Biochemist: This site on UPF0311 protein CA_C3321, from Clostridium acetobutylicum, mixes acidic side chains with aromatic rings and prolines. How does a nanobody cover the greasy parts without leaving carboxylates stripped of water and unpaired?

The target: MDITNIKEMNYEEVFSITITVDKPILIGQDDIVGRRQLIPIISGKVSGNNFNGKVLPGGIDSQIVRPDGKCELSARYAIRLDDGAAIYIENNGIRTVPDEYIEAVKSGEFVDPNAYYFRTIPTFETYSPKYKWMMNHIFVCCASRLPENVLLKFYKIS

The starting nanobody: EVQLVESGGGLVQPGGSLRLSCAASGFTLSSYTLGWFRQAPGQEREFVAWIHVKYGITYYSDSAKGRFTISRDNAKNTVYLQMNSLKPEDTGVYFCAKGKIAGTKASYYDSWGQGTQVTVSS

Modelled complex:
């Protein structure tokens, strides 16, 4: 019996979100803590197979860029699906950027998403029985900064 | 050897249209951003639009939005700027440029064409 064959990890993309954000709000910066900024989440579109809707206003992404350039992201927002169900999302992760692109990313310029690492781990909270299964699975998100929005692809780990 | 050659400039009346071309040689466009800049007499170069050639992602200045369209033809290694609803303030020399970073600052671009004149006059 080869126990190493038990319970292999699989994944599938379930949905994506294109998020529109507002200008960053700088809170503070130093060489010890890093740079704290708040990114208002304005709107967005949710797209998937029987999983479509919009991003509700009022969310925020709290980011800290550490002195070594690593960005730690902590976002809180909600979506409303076309069937009326709402899902609250907490999405935490990191972005690491090769030295040659750091200044461009800091200034908000578009950089090929394959040139940097941007991954997050979302959690979901919902009061709709139809979507409660999302609270019982682990997801990973692949994120890409685009010129006017952020693309997030959500993968369920199974 | 990297070369960028602009063409398609000319004289048009207000409200008219022009299509500029930027033909690239000596490199494969798909690894780069191509940008269009313009320069009016006595002024600094002004950003117009850029396109990330691999992904087709575009970005426009406020003055270009809704009137200009940047596009690519990878088979011809060429980028185009379709300019519609032209105004006298669009007059200037139009330059294409390449860079690895997409952006509105001229300093992000490391190679430039020689420019093509666009004149919008009644």
């Amino acid at each position: 019996m080869d126990i190493t064959n038990i319970k292999e990890m699989n994944y599938e993309e379930v949905f994506s979100i294109t998020i529109t954000v507002d200008k960053p709000i700088l809170i503070g910066q130093d060489d010890i803590v890093g740079r704290r900024q708040l990114i208002p989440i304005i709107s967005g579109k949710v797209s998937g197979n029987n999983f479509n809707g919009k991003v509700l206003p009022g969310g925020i992404d709290s980011q800290i860029v550490r002195p070594d350039g690593k960005c730690e992201l902590s976002a809180r927002y909600a979506i409303r699906l076309d069937d009326g169900a709402a899902i609250y999302i907490e999405n935490n992760g990191i972005r690491t950027v090769p030295d040659e692109y750091i200044e461009a990313v800091k200034s908000g310029e578009f950089v090929d998403p394959n040139a940097y690492y941007f991954r997050t781990i979302p959690t979901f909270e919902t009061y709709s029985p139809k979507y409660k299964w999302m609270m019982n699975h682990i997801f990973v998100c692949c994120a890409s900064r685009l010129p006017e929005n952020v693309l997030l692809k959500f993968y369920k780990i199974s | 050897e990297v070369q960028l050659v602009e063409s398609g400039g000319g004289l048009v009346q207000p409200g008219g249209s022009l299509r500029l071309s930027c033909a690239a040689s000596g490199f494969t466009l798909s690894s780069y951003t191509l940008g269009w800049f313009r320069q009016a007499p006595g002024q600094e170069r002004e950003f117009v639009a850029w396109i990330h050639v691999k992904y087709g992602i575009t970005y426009y200045s406020d003055s270009a939005k809704g009137r200009f369209t940047i596009s690519r033809d990878n088979a011809k290694n060429t980028v185009y700027l379709q300019m519609n609803s032209l105004k006298p303030e669009d007059t200037g020399v139009y330059f294409c440029a390449k860079g690895k970073i997409a952006g509105t600052k001229a300093s992000y671009y490391d190679s430039w064409g020689q420019g093509t004149q666009v004149t919008v006059s009644s």

Structural biologist: Every structure and effect here is predicted, and none is measured. Numbering runs sequentially along each chain, without an antibody scheme. Each trial is compared with the incumbent, the best design so far.

Biochemist: We begin with K100V, K105R and S107K in the binder's CDR3, where none of the old residues touches the target steadily. Does that weaken or strengthen association?

Structural biologist: Neither, by prediction, so the starting design stays. The variant cannot be placed reliably on the target, leaving no contacts to interpret.

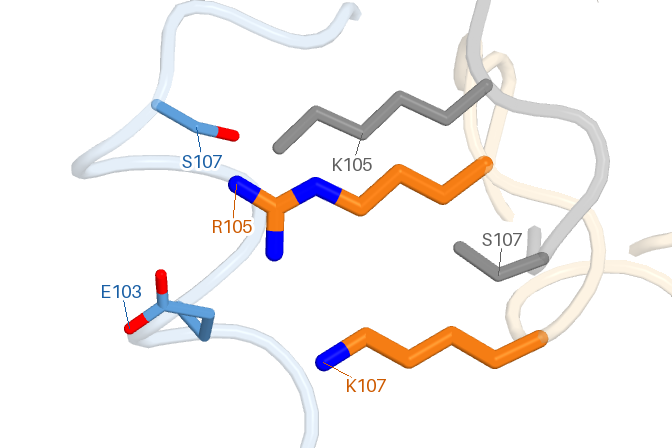
K105R and S107K near target Glu103 and Ser107, with old side chains gray, new ones orange and target residues blue. Each close-up shows one of several predicted models, with close polar atoms joined by dashes; the description keeps to bonds found in a majority of the models.

Biochemist: Characterise G103S, K105R and Y108W together. Binder Gly103 grazes target Glu109, Tyr108 rests against it, and Lys105 has no steady partner.

Structural biologist: Slightly favourable for predicted binding, and all three are kept. Ser103 and Trp108 hydrogen-bond to Glu109, while Arg105 forms a salt bridge with it and a hydrogen bond to target Ser107. The larger Trp108 ring also covers target Glu103 and Ala104. Elsewhere, binder Lys54 pairs with target Asp112. Surrounding Glu109 with donors may help, but no single replacement can take the credit.

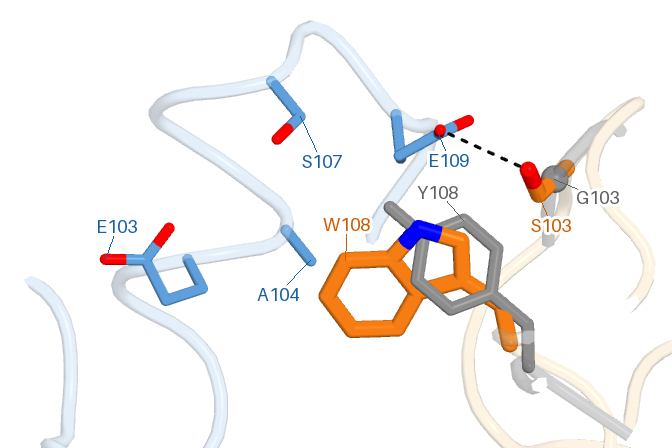
Y108W and G103S with target Glu103, Ala104, Ser107 and Glu109.

Biochemist: Binder Lys100 now brushes target Tyr101. After K100V alone, does the binder attach better?

Structural biologist: No, it is predicted to attach far less well. No dependable pose emerges, so contacts cannot explain why such a marginal residue matters.

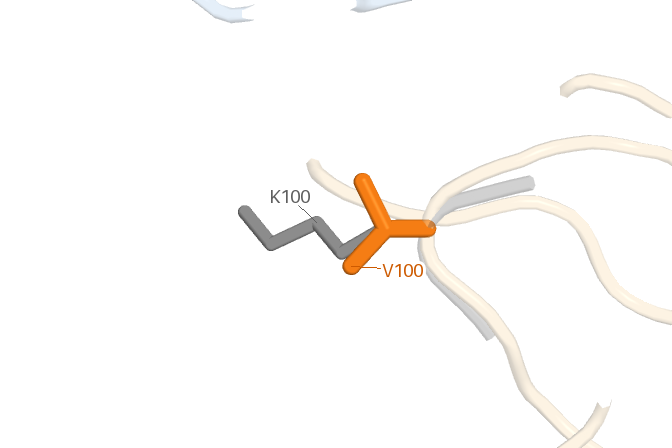
K100V, with the old binder laid onto the new pose and no target residue close enough to draw.

Biochemist: Does R105Y cost us anything? The arginine bonds to target Ser107 and Glu109.

Structural biologist: Yes, much predicted binding is lost, and the placement becomes uncertain. Tyrosine cannot form the salt bridge, which this particular incumbent may depend on.

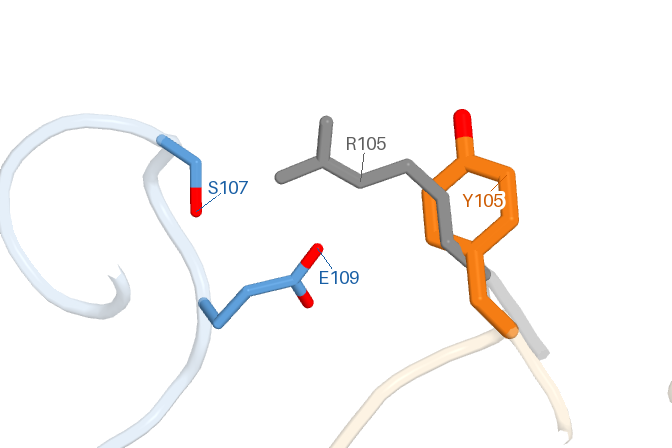
R105Y beside target Ser107 and Glu109.

Biochemist: Binder Ile101 lies against target Tyr101, Ala104 and Glu109. Sort I101R: stronger binder, weaker binder or no change?

Structural biologist: A far weaker binder in the prediction, without a settled pose. Despite the nearby acids, a long, charged side chain probably suits this largely nonpolar patch poorly.

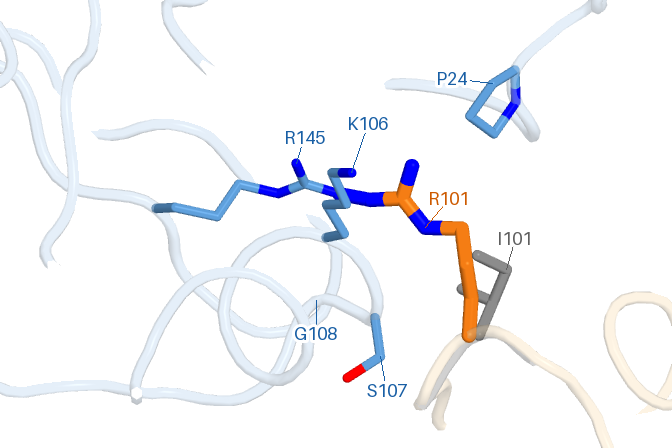
I101R, with the old binder laid onto the new pose, near target Pro24, Lys106, Ser107, Gly108 and Arg145.

Biochemist: Do W50M, H52K and R105L give better affinity than the incumbent has? In CDR2, Trp50 touches target Phe110 and Pro147, and His52 touches Phe110. Arg105 holds target Ser107 and Glu109.

Structural biologist: No, far poorer predicted affinity, with no trustworthy pose. Two rings around Phe110 and a salt bridge disappear together, so the blame cannot be divided.

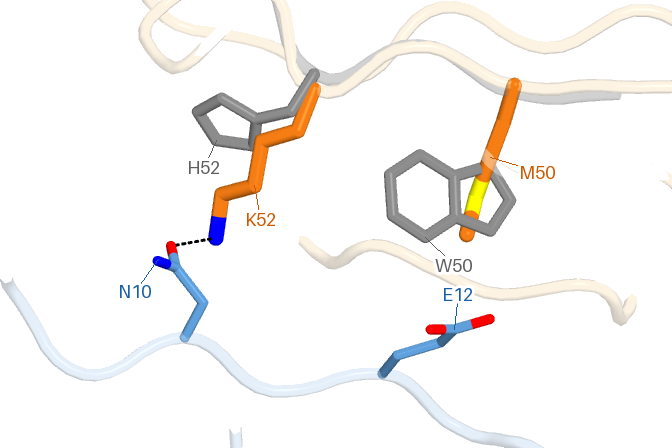
W50M and H52K, with the old binder laid onto the new pose, near target Asn10 and Glu12.

Biochemist: Does K100V with S107K weaken or strengthen association? Binder Lys100 only skims target Tyr101, and binder Ser107 has no steady contact.

Structural biologist: It strengthens the modelled association, and both are carried forward. Val100 settles against Tyr101, and Lys107 forms a salt bridge with target Glu103. K100V alone does badly on the same incumbent, so Lys107 makes the difference here, perhaps by anchoring the loop. Context matters, since the pair brings no gain alongside K105R in the starting design.

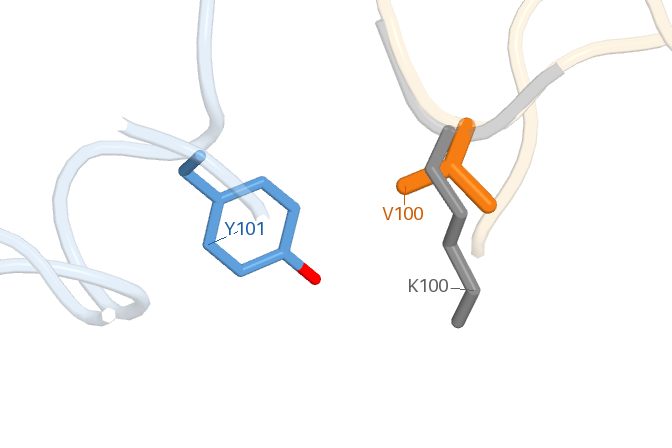
K100V beside target Tyr101.

Biochemist: Characterise Y55G, A106E and W108Y. Binder Tyr55 touches target Phe110, Asp112 and Pro113 and hydrogen-bonds to Asp112 and Asn114. Ala106 has no steady partner, and Trp108 covers target Glu103, Ala104 and Glu109.

Structural biologist: Very unfavourable: predicted binding suffers and the pose is unresolved. Losing Tyr55's bonds or bringing another acid to an acidic surface could be responsible, but this trial cannot separate the causes.

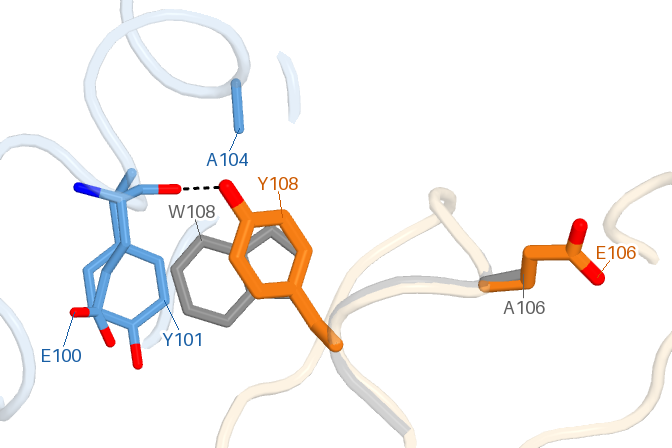
W108Y and A106E, with the old binder laid onto the new pose, near target Glu100, Tyr101 and Ala104.

Biochemist: Binder Ala102 sits against target Phe110, and their backbones share a hydrogen bond. Does the binder attach better after A102V?

Structural biologist: No, it is expected to attach far less well, and it finds no reliable placement. Branched valine probably crowds a spot where the backbones must approach closely.

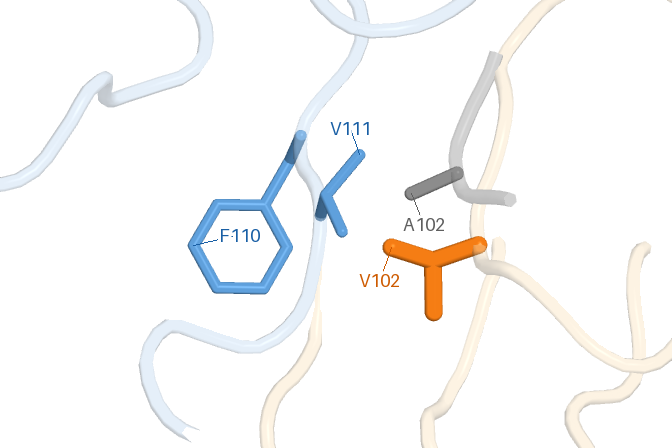
A102V with target Phe110 and Val111.

Biochemist: Does A102G cost us anything? It removes the methyl group from that same alanine against Phe110.

Structural biologist: No, it brings a large predicted gain and becomes the incumbent. Gly102 gives up the packing but keeps the backbone hydrogen bond. Binder Lys54 loses its salt bridge, and Tyr55 its contacts with target Phe110 and Pro113, so contacts alone do not explain the gain. My inference is that even a methyl hinders the backbone fit.

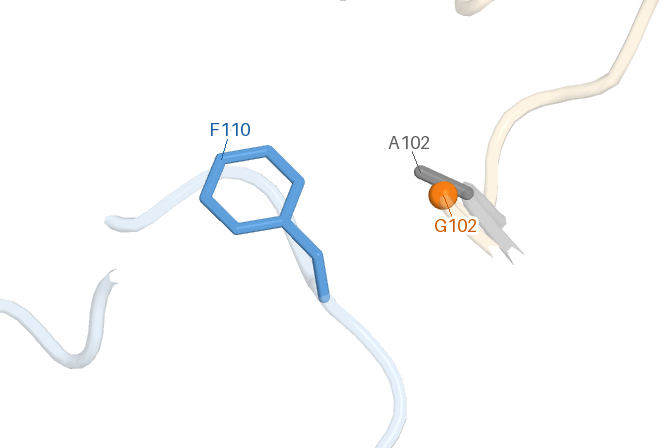
A102G beside target Phe110.

Biochemist: Binder His52 leans on target Phe110. Is H52Y a stronger binder, a weaker one or no change?

Structural biologist: A stronger binder, as computed, and it is kept. Tyr52 still meets Phe110 and also touches and hydrogen-bonds to target Asp112, while Lys54 regains its salt bridge there. The longer side chain seems to serve both kinds of surface, offering a ring to the phenylalanine and a hydroxyl to the acid.

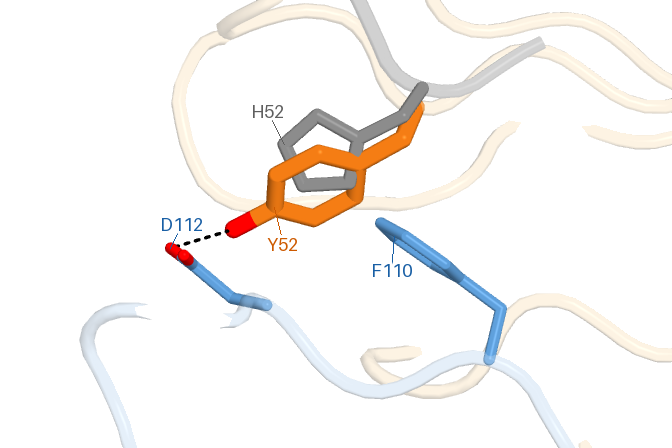
H52Y with target Phe110 and Asp112.

Biochemist: Do K54R, R105K and W108Y improve on the incumbent's affinity? Lys54 pairs with target Asp112 and Arg105 with target Glu109. Trp108 spans target Glu103, Ala104 and Glu109, hydrogen-bonding to the last.

Structural biologist: No, predicted affinity is about equal, and the incumbent stays. Both swapped bases keep their salt bridges, suggesting either cation serves. Tyr108 touches only Glu109, and binder Lys107 loses its bridge, with no evident net penalty.

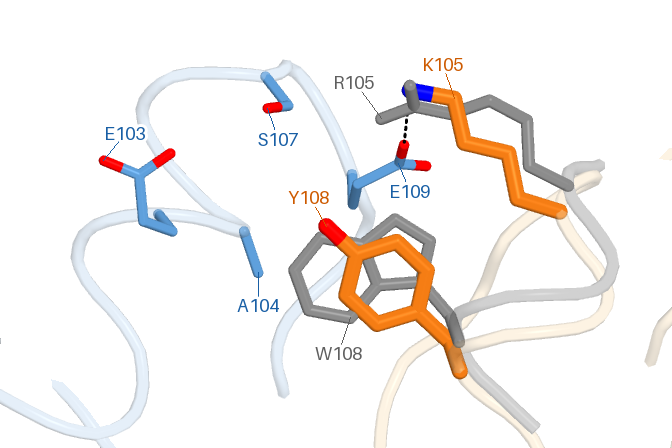
W108Y and R105K with target Glu103, Ala104, Ser107 and Glu109.

Biochemist: Binder Tyr55 rests on target Asp112 and hydrogen-bonds to it and Asn114. Does Y55N weaken or strengthen association?

Structural biologist: It weakens it in the prediction. Asn55 makes no lasting contact, and the neighbouring Lys54 salt bridge goes too. Asparagine can form hydrogen bonds but is probably too short to reach these partners.

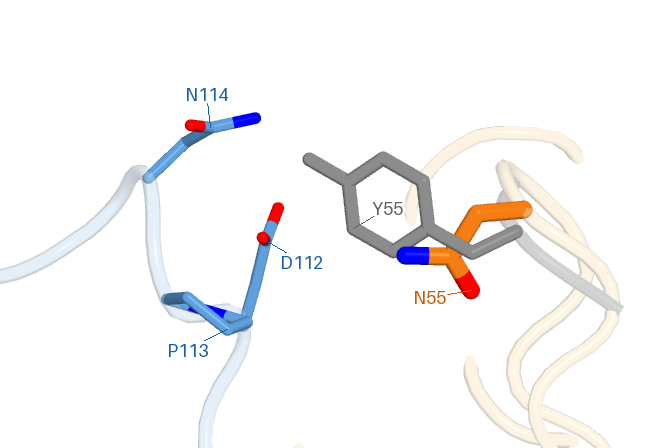
Y55N with target Asp112, Pro113 and Asn114.

Biochemist: Characterise Y59R. This CDR2 tyrosine lies across target Pro147 and Glu148.

Structural biologist: Unfavourable: modelled binding suffers. Arg59 hardly reaches Pro147 and forms no salt bridge with Glu148. A flat ring against proline appears more useful here than a positive charge.

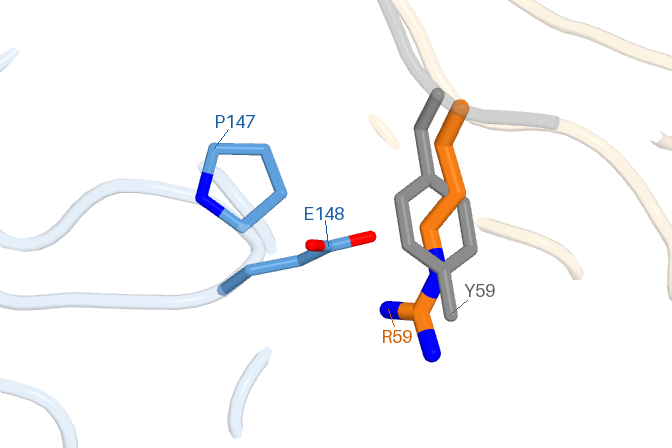
Y59R beside target Pro147 and Glu148.

Biochemist: I101V shortens the binder isoleucine that meets target Tyr101, Ala104 and Glu109. Does it attach better?

Structural biologist: No, about as before by prediction, so isoleucine stays. Val101 retains only the Tyr101 contact, which suggests that this nonpolar contact is the part that counts.

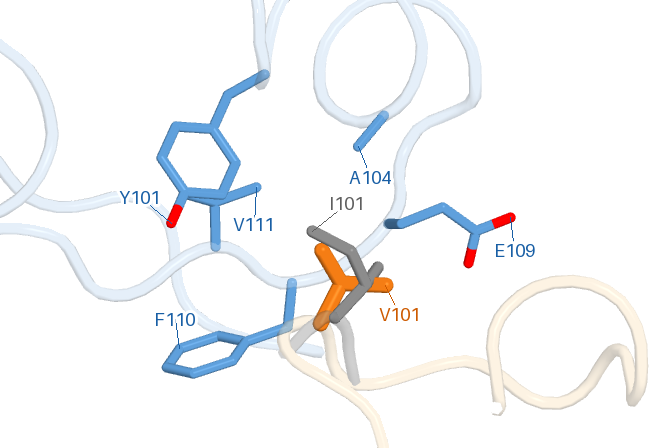
I101V with target Tyr101, Ala104, Glu109, Phe110 and Val111.

Biochemist: Do Y59W and R105Y cost anything? Tyr59 covers target Pro147 and Glu148, and Arg105 pairs with target Glu109.

Structural biologist: No cost: predicted binding holds, though neither is adopted. Trp59 keeps both contacts, while Tyr105 merely grazes Glu109. R105Y alone is very damaging in an earlier incumbent, so either Trp59 compensates or the improved interface relies less on that salt bridge.

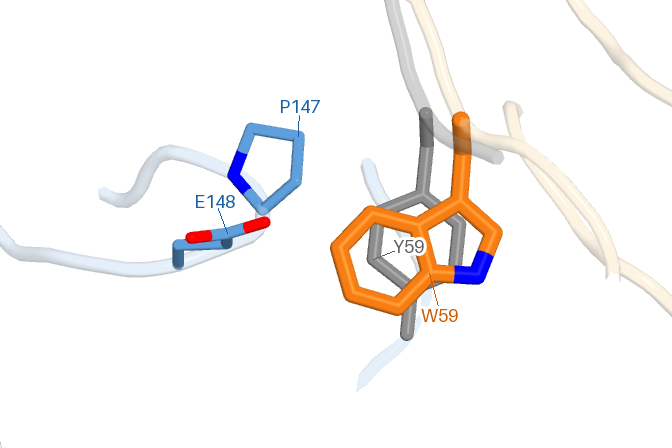
Y59W beside target Pro147 and Glu148.

Biochemist: Binder Gly102 makes the backbone bond to target Phe110, and Lys107 pairs with target Glu103. Where does G102V with K107Y fall: stronger, weaker or unchanged?

Structural biologist: Far weaker, as predicted, with no credible pose. That fits the earlier suggestion of crowding by valine at 102, although removing the lysine's charge may contribute.

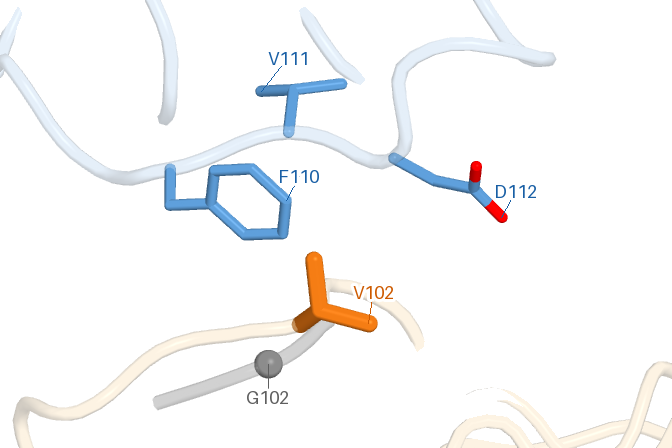
G102V with target Phe110, Val111 and Asp112.

Biochemist: Do Y55G and R105K give better affinity than the incumbent? Tyr55 bonds to target Asp112 and Asn114, and Arg105 to target Glu109.

Structural biologist: No, poorer computed affinity. Lys105 keeps the salt bridge, but Gly55 has no stable contact, and binder Lys54 and Trp108 each lose a polar interaction. The missing tyrosine is the likelier cause, given the result with Y55N.

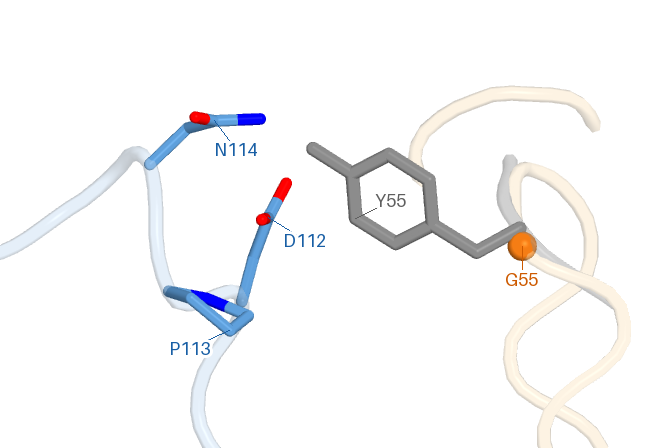
Y55G with target Asp112, Pro113 and Asn114.

Biochemist: Binder Trp108 covers target Glu103, Ala104 and Glu109 and hydrogen-bonds to Glu109. Does W108N weaken or strengthen association?

Structural biologist: It is predicted to do neither, and tryptophan stays. Asn108 scarcely meets Glu109, and binder Lys107 loses its bridge to Glu103. The contacts do not explain this tolerance, though exposed interactions may gain little over contact with water.

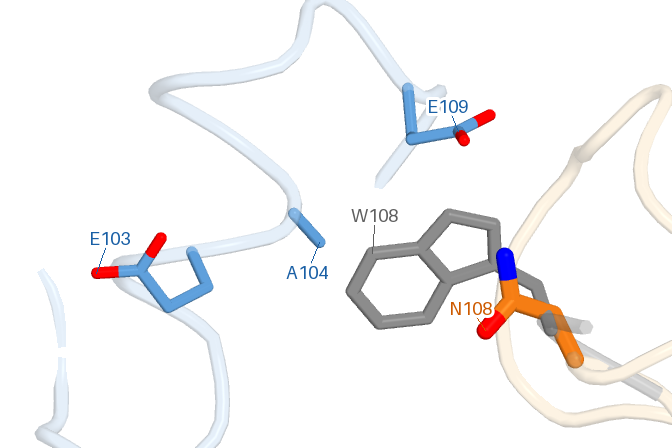
W108N with target Glu103, Ala104 and Glu109.

Biochemist: Which design is best overall?

Structural biologist: The one carrying H52Y, K100V, A102G, G103S, K105R, S107K and Y108W. It is predicted to bind far better than the start, with a confidently modelled interface.

Its sequence: EVQLVESGGGLVQPGGSLRLSCAASGFTLSSYTLGWFRQAPGQEREFVAWIYVKYGITYYSDSAKGRFTISRDNAKNTVYLQMNSLKPEDTGVYFCAKGVIGSTRAKWYDSWGQGTQVTVSS

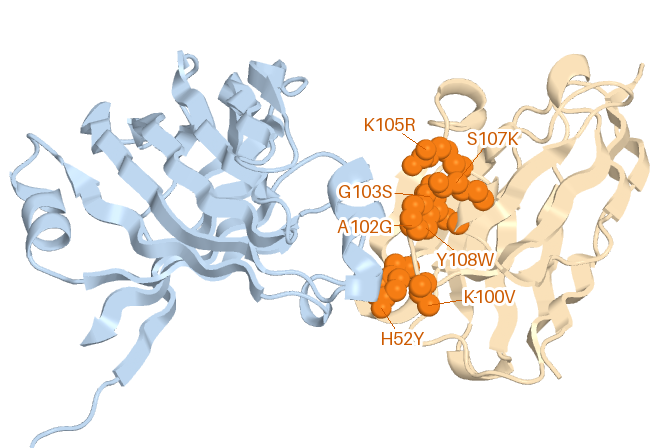
The whole final complex, with the target pale blue, the binder pale orange and side chains that differ from the start as orange spheres.

Biochemist: What does this target want from a binder?

Structural biologist: The predictions favour a close backbone approach to target Phe110, with glycine at binder position 102. Binder Trp50 and Ile57 cover target Phe110 and Pro147, though neither is tested alone. Tyrosines at 52 and 55 reach target Asp112, the latter also Asn114. Binder position 59 prefers an aromatic ring, and 101 a branched nonpolar side chain.

Positive residues at binder positions 54, 105 and 107 complement the target's acids, although individual salt bridges can be dispensable, and 108 tolerates a smaller residue. Val100 is favoured only in company with Lys107. The predictions argue against bulk at 102, shortening Tyr55, and putting arginine at 59 or 101 simply because an acid lies nearby.